# A helical minibinder against a Selenomonas DUF4160 protein

The starting design is a 92-residue minibinder that rests its first and fourth helices on a largely helical face of a DUF4160 domain-containing protein from Selenomonas. All structures and verdicts on binding here come from calculation, not experiment.

Target: MPIISMFYGIKVYIYDERDGKHNKPHLHAYYADDEIVLDLEGNVMEGSLPRKKQALLIAWTMLHEEELKANYDLMLDGQLPFRIEPLK

Starting design: MASEEEKEEAKEFLSNLRSEAESLETDPEDEEFVAFFKEVLAVIIARIDEDDEEGFEEFREEVEEEAAGFPVTEKLEKLFKAAFIIGAGMLQ

Predicted starting complex, target first:
């Protein structure tokens, strides 16, 4: 799956997950060995990152909510997602 | 407590928020909120270097009360919230 953004060592993905574990659009992000799942409004659904990295990710997610929703819809429609501007 | 590198990352993020807010100054009603927000950002940036979680929380509460008096767009509101998420995360 392609990375949609990467900043400060955080890698962000949207996966095509059809297992039904979560009913709402979401993203996965990784920092080192840690993983977190956020909804596209920045609320933590599962997991965690180191607190400072998590704060950066949550803020980024909130600011790009519309772009993330568009990417999620593209993914569900079988299209390639686009890259979203990193923090820097 | 955030490392010096993490503080620098946060200050860079906050600087980008300031720039974003300035690009949205096309509406006269937004001009007052943008000026307020820029002052808040300056305080958040300064407080990241301080080890005073309680003082930061008190500041946040005062600012949120004052912010309630502004008619703001959804975009500006998100910038405001993001700034406090960053500041709080660096002090915790």
């Amino acid at each position: 799956m392609p990375i949609i953004s990467m900043f400060y060592g955080i890698k962000v993905y949207i996966y095509d997950e059809r297992d039904g574990k979560h009913n709402k659009p979401h993203l996965h992000a990784y920092y080192a060995d840690d993983e977190i799942v956020l909804d596209l409004e920045g609320n933590v659904m599962e997991g965690s990152l180191p607190r400072k990295k998590q704060a950066l990710l949550i803020a980024w997610t909130m600011l790009h909510e519309e772009e993330l929703k568009a990417n999620y819809d593209l993914m569900l429609d079988g299209q390639l997602p686009f890259r979203i501007e990193p923090l820097k | 407590m955030a490392s010096e590198e993490e503080k620098e990352e946060a200050k860079e993020f906050l600087s980008n928020l300031r720039s974003e807010a300035e690009s949205l100054e096309t509406d006269p009603e937004d001009e007052e909120f943008v000026a307020f927000f820029k002052e808040v950002l300056a305080v958040i940036i300064a407080r990241i270097d301080e080890d005073d979680e309680e003082g930061f929380e008190e500041f946040r509460e005062e600012v949120e009360e004052e912010a309630a008096g502004f008619p703001v767009t959804e975009k500006l509101e998100k910038l405001f919230k993001a700034a406090f998420i960053i500041g709080a995360g660096m002090l915790q």

Binder F13, A82, I85 and I86 cover a nonpolar patch formed by target A55, L56, I58, A59, M62, L63 and L87. Around it, binder E9, E12 and K78 form salt bridges with target K53, K88 and E65, respectively. Every mutation is in the binder, and each variant is built on and compared with the running best, initially this design.

1. The first variant changes E to S at position 9 and E to A at position 12. These glutamates touch target Y8 and pair with target K53 and K88. It is a far poorer predicted binder, with no reliable placement on the target. Removing both negative charges beside the lysines is a plausible cause.

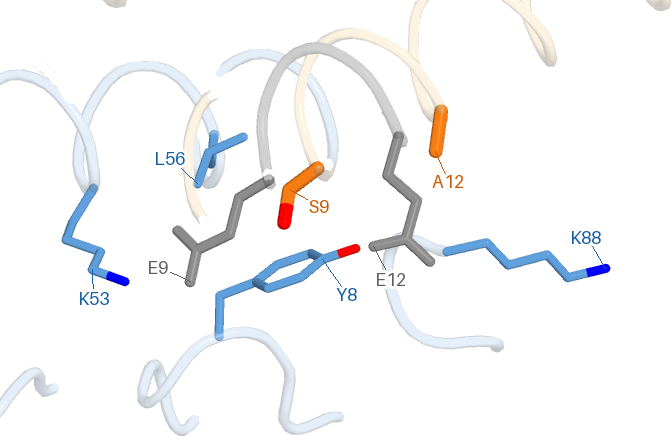
E to S at 9 and E to A at 12 near target Y8, K53 and K88, with old side chains gray, new ones orange and target residues blue. Dashes in these pictures mark polar contacts in a single prediction; the text counts only contacts that most of the models share.

2. K to N at position 78 replaces the partner of target E65, and M to E at position 90 replaces a side chain lying against target K52. The predicted effect is strongly negative. No dependable binding geometry emerges, so a lost charge pair cannot be distinguished from lost nonpolar packing as the cause.

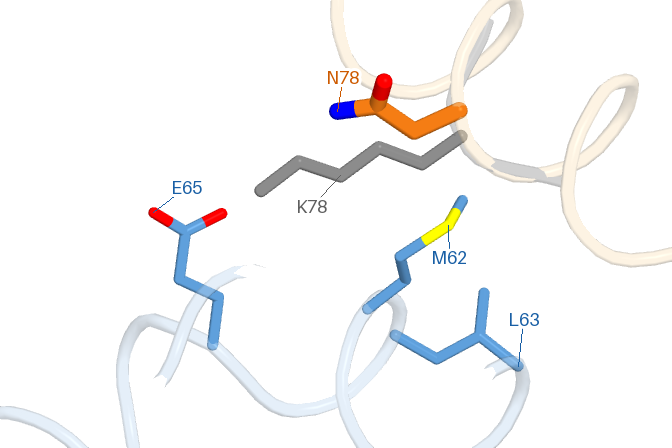
K to N at 78 near target M62, L63 and E65, with the variant superposed on the earlier design's pose.

3. The mutations are A to L at position 2, V to P at 72, K to M at 75 and I to V at 86. A2 touches target K52 and I86 touches target L56 and A59, while the others make no lasting contact. The variant ranks lower. L2 leaves the target and V86 keeps only L56, although binder N16 gains a hydrogen bond to target K88's backbone. No single mutation can be blamed.

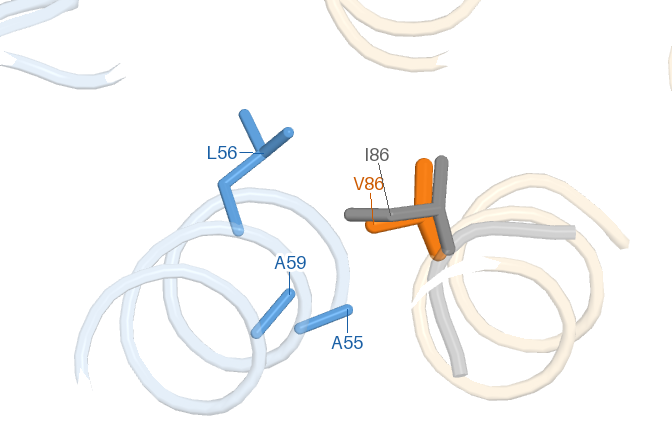
I to V at 86 beside target A55, L56 and A59.

4. This variant changes E to D at positions 6 and 12, N to G at 16 and M to F at 90. E6 and M90 lie against target K52, E12 bonds to target Y8 and K88, and N16 grazes target L87 and K88. It is a much better predicted binder and becomes the running best, with all four mutations carried forward. D12 preserves the glutamate's interactions, binder D6 and D49 form salt bridges with K52, and F90 reaches target L56 as well as K52. Added charge pairing and aromatic packing may both contribute.

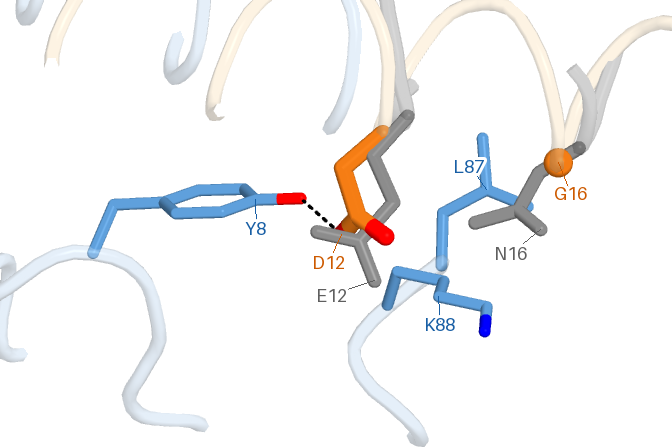
E to D at 12 and N to G at 16 near target Y8, L87 and K88.

5. E to Q at position 9 neutralizes the residue that touches target Y8 and pairs with target K53. It comes with E to T at position 20, which brushes target L87. The variant ranks far lower. Q9 still meets Y8 but forms no salt bridge, and T20 has no stable contact. Glutamine is close to glutamate in shape, which suggests that charge matters at position 9.

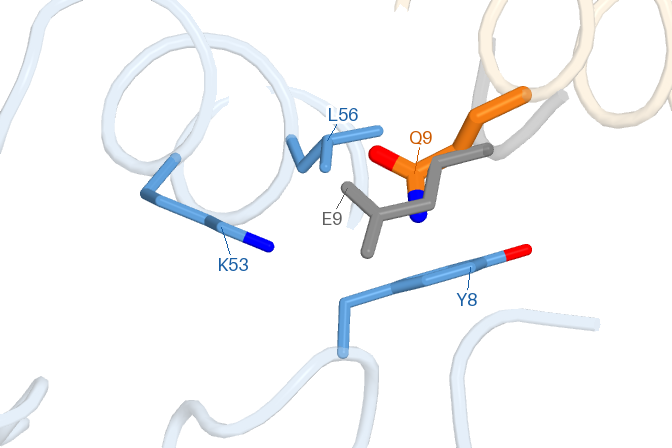
E to Q at 9 beside target Y8, K53 and L56.

6. V to A at position 63, in the third helix and without regular target contact, accompanies I to V at position 86, which touches target A55, L56 and A59. The predicted effect is positive, and both mutations enter the running best. V86 retains only L56, while binder D12 and F13 now pack against target Y8 and F13 hydrogen-bonds to it through the backbone. Smaller side chains may let the helices settle differently. Since V86 also appears in the lower-ranked variant 3, its value is uncertain and may depend on context.

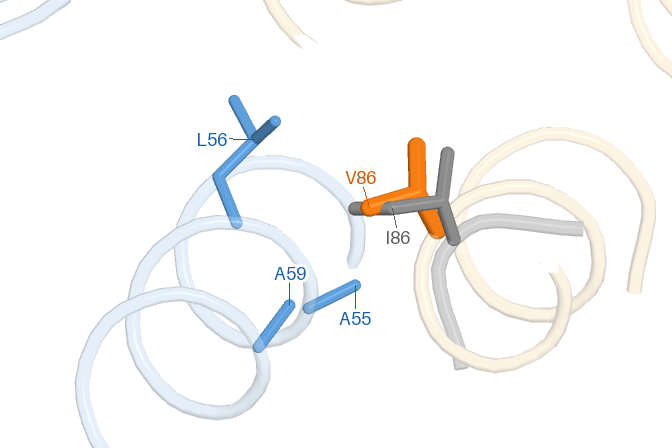
I to V at 86 with target A55, L56 and A59.

7. Two glycines gain side chains: G to V at position 16, which skims target L87 and K88, and G to E at position 89, which skims target R51, K52 and A55. The result is a far poorer predicted binder. E89 pairs with R51 and packs against A55, but binder D12 loses its hydrogen bond to target Y8, and binder F13 leaves target Y8 and W60. The added bulk may displace the first helix, outweighing the new salt bridge.

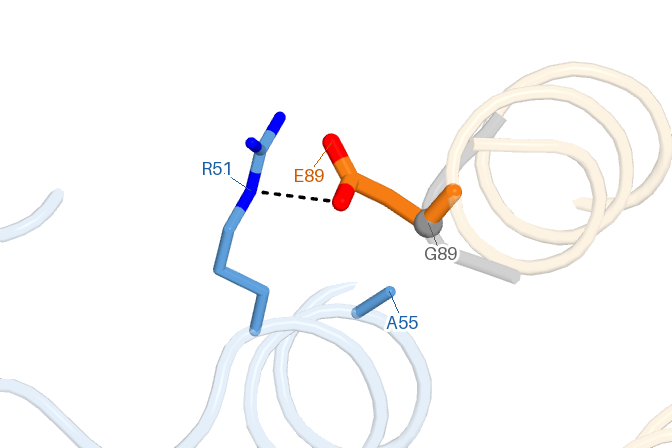
G to E at 89 beside target R51 and A55.

8. The mutations are D to P at position 6, D to E at 12, I to F at 85 and V to A at 86. D6 touches target K52, D12 bonds to target Y8 and K88, I85 covers target A55, I58, A59 and M62, and V86 meets target L56. This combination ranks much lower. P6 and F85 keep the old partners, but E12 loses its polar bonds and A86 hardly reaches L56. Those losses, or strain from proline in a helix, could be responsible.

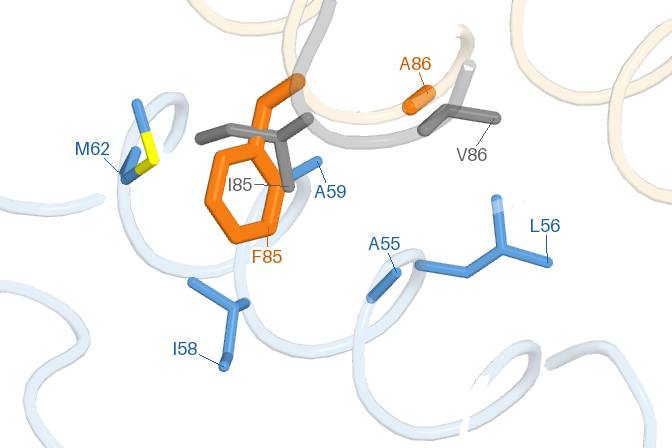
I to F at 85 and V to A at 86 against target A55, L56, I58, A59 and M62.

9. D to K at position 6 reverses a charge lying against target K52, and G to L at position 16 adds bulk where target L87 and K88 are only grazed. The predicted effect is negative. L16 packs against L87, but binder E20 loses that contact. K6 remains beside K52, where like charges may repel.

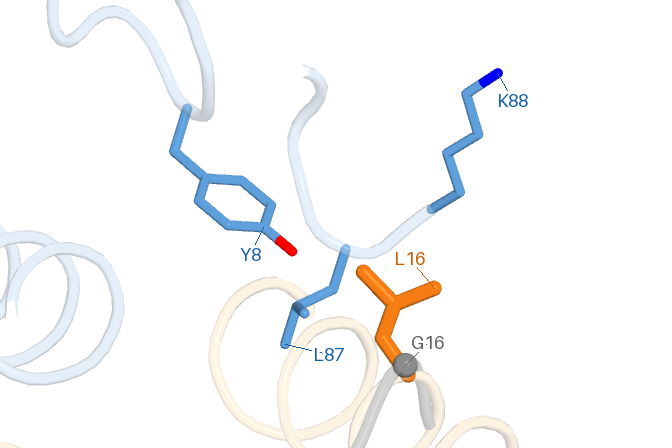
G to L at 16 near target Y8, L87 and K88.

10. V to L at position 86 and F to S at position 90 alter two residues resting on target L56, with F90 also covering target K52. The variant is a much poorer predicted binder, and its position on the target is unresolved. Serine cannot supply the ring's nonpolar surface, a likely cost, though leucine may also fit badly.

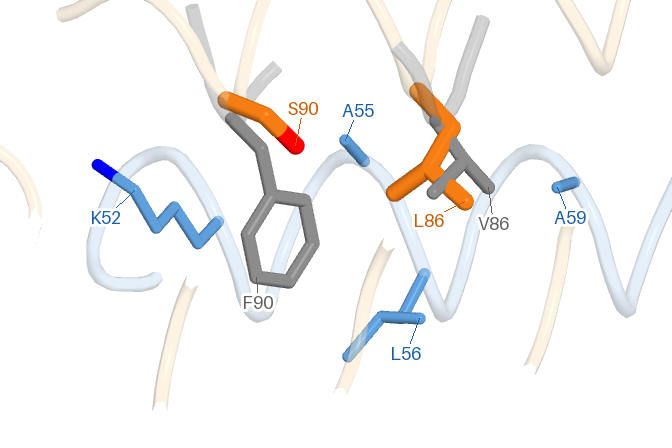
V to L at 86 and F to S at 90 near target K52, A55, L56 and A59.

11. This variant changes L to F at position 17, S to A at 19, E to Q at 20 and L to Y at 79. Both leucines lightly touch target L63 and L87, S19 hydrogen-bonds to target K88's backbone, and E20 rests on L87. It ranks lower. Both new rings reach L63, and F17 also meets L87, but A19 and Q20 disengage and binder F13 loses L63. The rings may displace existing packing instead of adding to it.

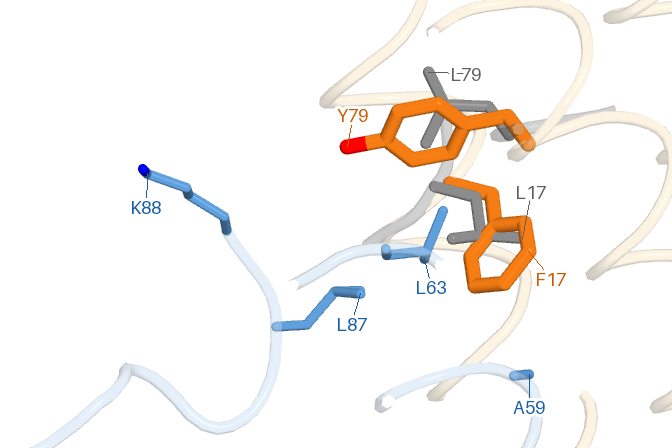
L to F at 17 and L to Y at 79 near target A59, L63, L87 and K88.

12. F to L at position 13 replaces the ring contacting target Y8, L56, A59, W60 and L63. E to W at position 20 replaces a neighbor of target L87. The predicted effect is strongly negative, and no trustworthy complex is obtained. Leucine may underfill the ring's site, although the bulky tryptophan could also interfere.

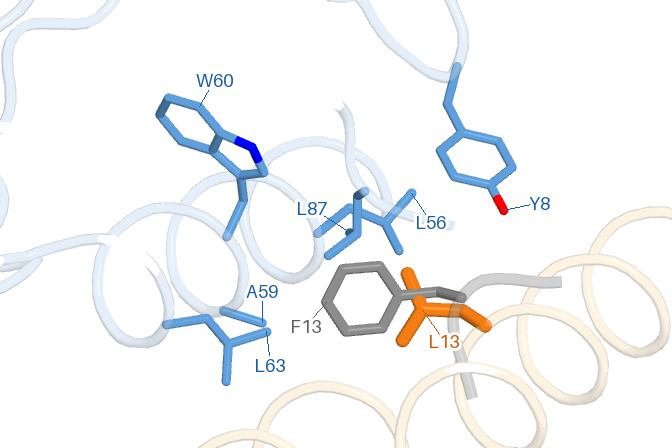
F to L at 13 among target Y8, L56, A59, W60, L63 and L87.

13. The mutations are D to V at position 12, F to M at 13, K to N at 78 and L to Y at 79. D12 bonds to target Y8 and K88, F13 spans the nonpolar patch, K78 engages target M62 and E65, and L79 brushes target L63 and L87. The variant ranks far lower. N78 still meets M62 and hydrogen-bonds to E65, and Y79 packs against L63. However, V12 makes only glancing contact and M13 reaches just target L56 and L87, suggesting a loosened first helix.

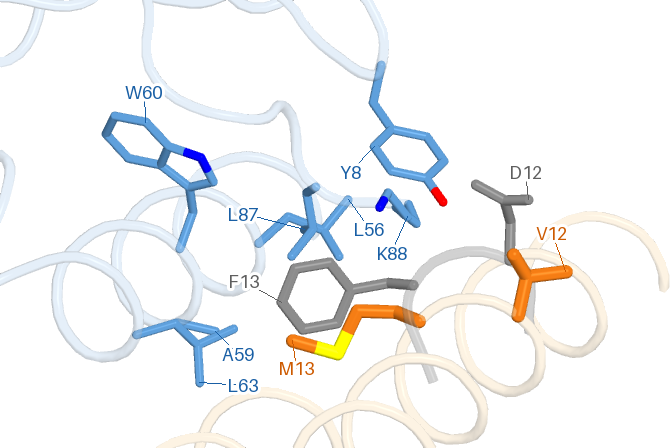
F to M at 13 and D to V at 12 near target Y8, L56, W60, L87 and K88.

14. E to M at position 9 replaces the residue touching target Y8 and paired with target K53, while S to E at position 19 replaces a hydrogen-bond partner of target K88's backbone. This is a poorer predicted binder. M9 packs against target Y8, K53 and L56, and E19 pairs with K88, but binder D12 and F13 stop packing against Y8. The gains apparently do not repay this loss and the missing K53 salt bridge.

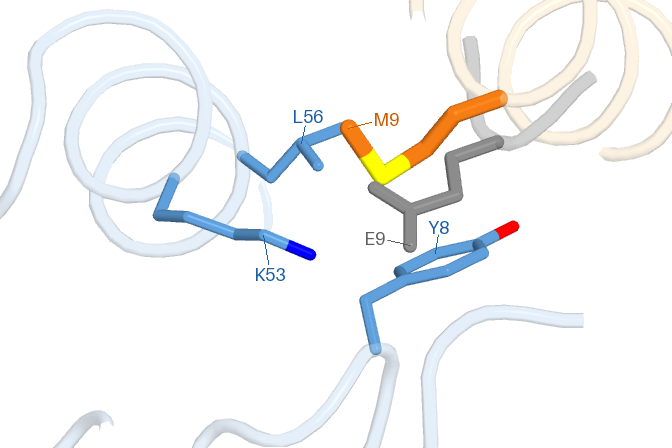
E to M at 9 beside target Y8, K53 and L56.

15. D to Q at position 12 changes the residue bonded to target Y8 and K88, and F to L at position 90 changes the ring over target K52 and L56. The predicted effect is large and negative. Q12 keeps the Y8 hydrogen bond without the salt bridge, L90 touches only K52, and binder F13 loses target Y8 and W60. Hydrogen bonding alone may be insufficient at position 12, though the smaller residue at 90 could share the blame.

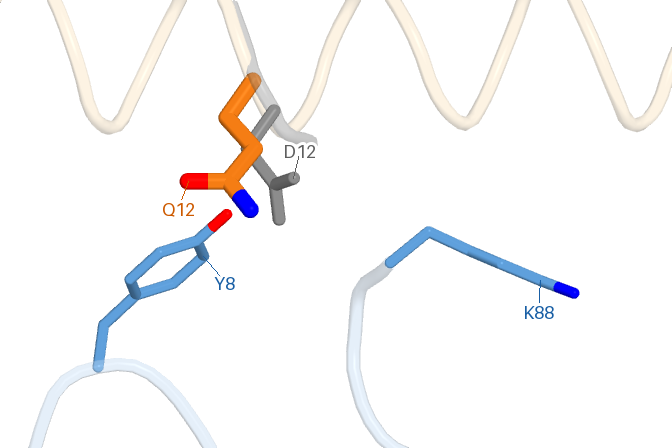
D to Q at 12 beside target Y8 and K88.

16. D to N at position 12 neutralizes the partner of target Y8 and K88 with little change in shape. L to F at position 79 enlarges a residue grazing target L63 and L87. The variant ranks much lower. F79 packs against L63, but N12 scarcely contacts its partners, and binder F13 again loses target Y8 and W60. This fits a role for the negative charge in positioning the helix, without isolating it.

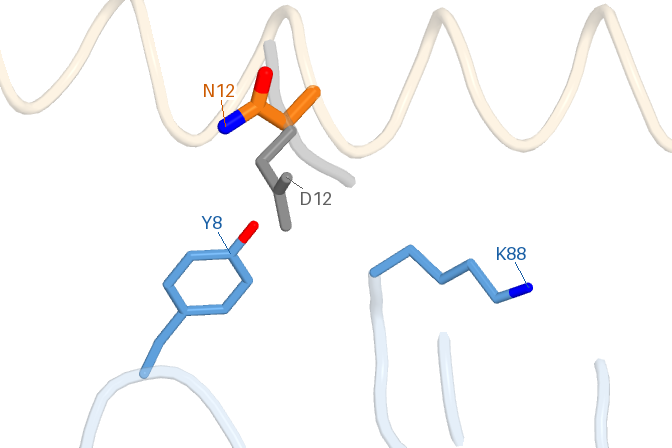
D to N at 12 beside target Y8 and K88.

17. The mutations are M to D at position 1, F to W at 13, K to H at 78 and Q to W at 92. M1 brushes target K52, F13 spans the nonpolar patch, K78 engages target M62 and E65, and Q92 has a backbone hydrogen bond with target R51. A far poorer predicted binder results. W13 packs only against target L87, H78 lacks the salt bridge, and D1 and W92 make little or no contact. Binder E9 and D12 also lose polar bonds, so tryptophan at 13 may be too large to seat properly.

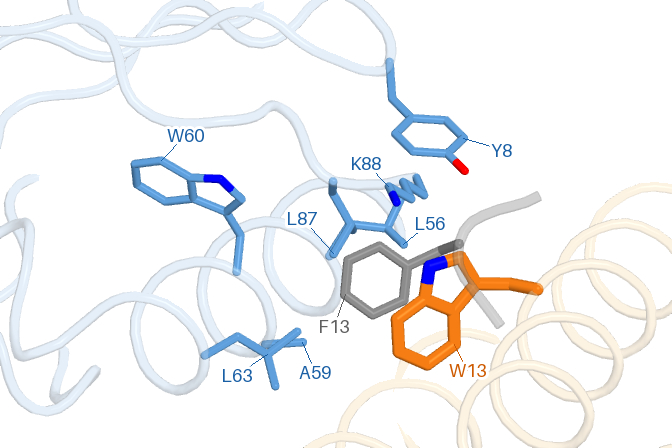
F to W at 13 among target Y8, L56, A59, W60, L63, L87 and K88.

18. I to E at position 85 puts a charge on the residue covering target A55, I58, A59 and M62. Q to W at position 92 changes the residue hydrogen-bonded to target R51. The predicted effect is strongly negative. W92 packs against R51, E85 keeps only I58 and A59, and binder K78 and K81 lose target M62. Shielding a carboxylate from water against nonpolar surface is probably costly.

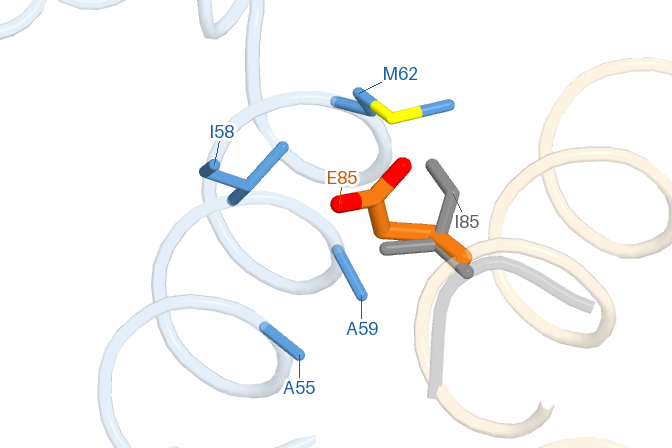
I to E at 85 against target A55, I58, A59 and M62.

The overall best is variant 6, a much better predicted binder than the start, with a confidently modelled interface. It carries E to D at positions 6 and 12, N to G at 16, V to A at 63, I to V at 86 and M to F at 90.

Final design: MASEEDKEEAKDFLSGLRSEAESLETDPEDEEFVAFFKEVLAVIIARIDEDDEEGFEEFREEAEEEAAGFPVTEKLEKLFKAAFIVGAGFLQ

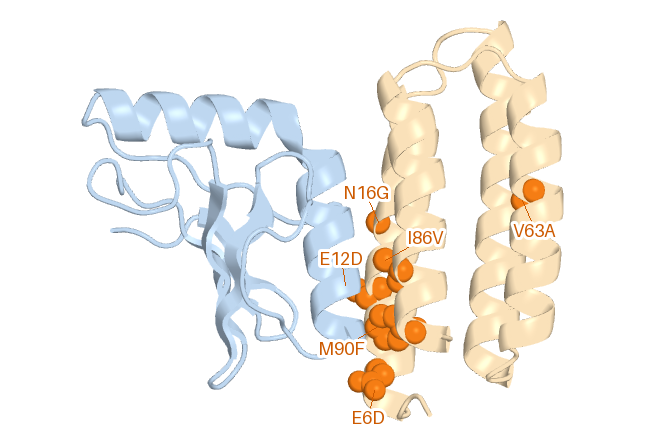
The whole final complex, with the target pale blue, the binder pale orange and side chains that differ from the start as orange spheres.

The predictions favor a nonpolar center bordered by complementary charges, although mutations always come in groups and each preference is an inference. The center is best served by phenylalanine at binder position 13, against target Y8, L56, A59, W60 and L63, and by isoleucine at 85, over target A55, I58, A59 and M62. A medium-sized branched residue at 86 and phenylalanine at 90 cover target L56. At the border, the favored residues are glutamate at 9 for target K53, aspartate at 12 for target Y8 and K88, and lysine at 78 for target E65.

The predictions disfavor neutralizing those charges, resizing the ring at 13, placing polar side chains at 85 or 90, and adding bulk at 16, 79 or 89. New peripheral contacts appear to be a poor trade when they disturb the way binder D12 and F13 sit against the target.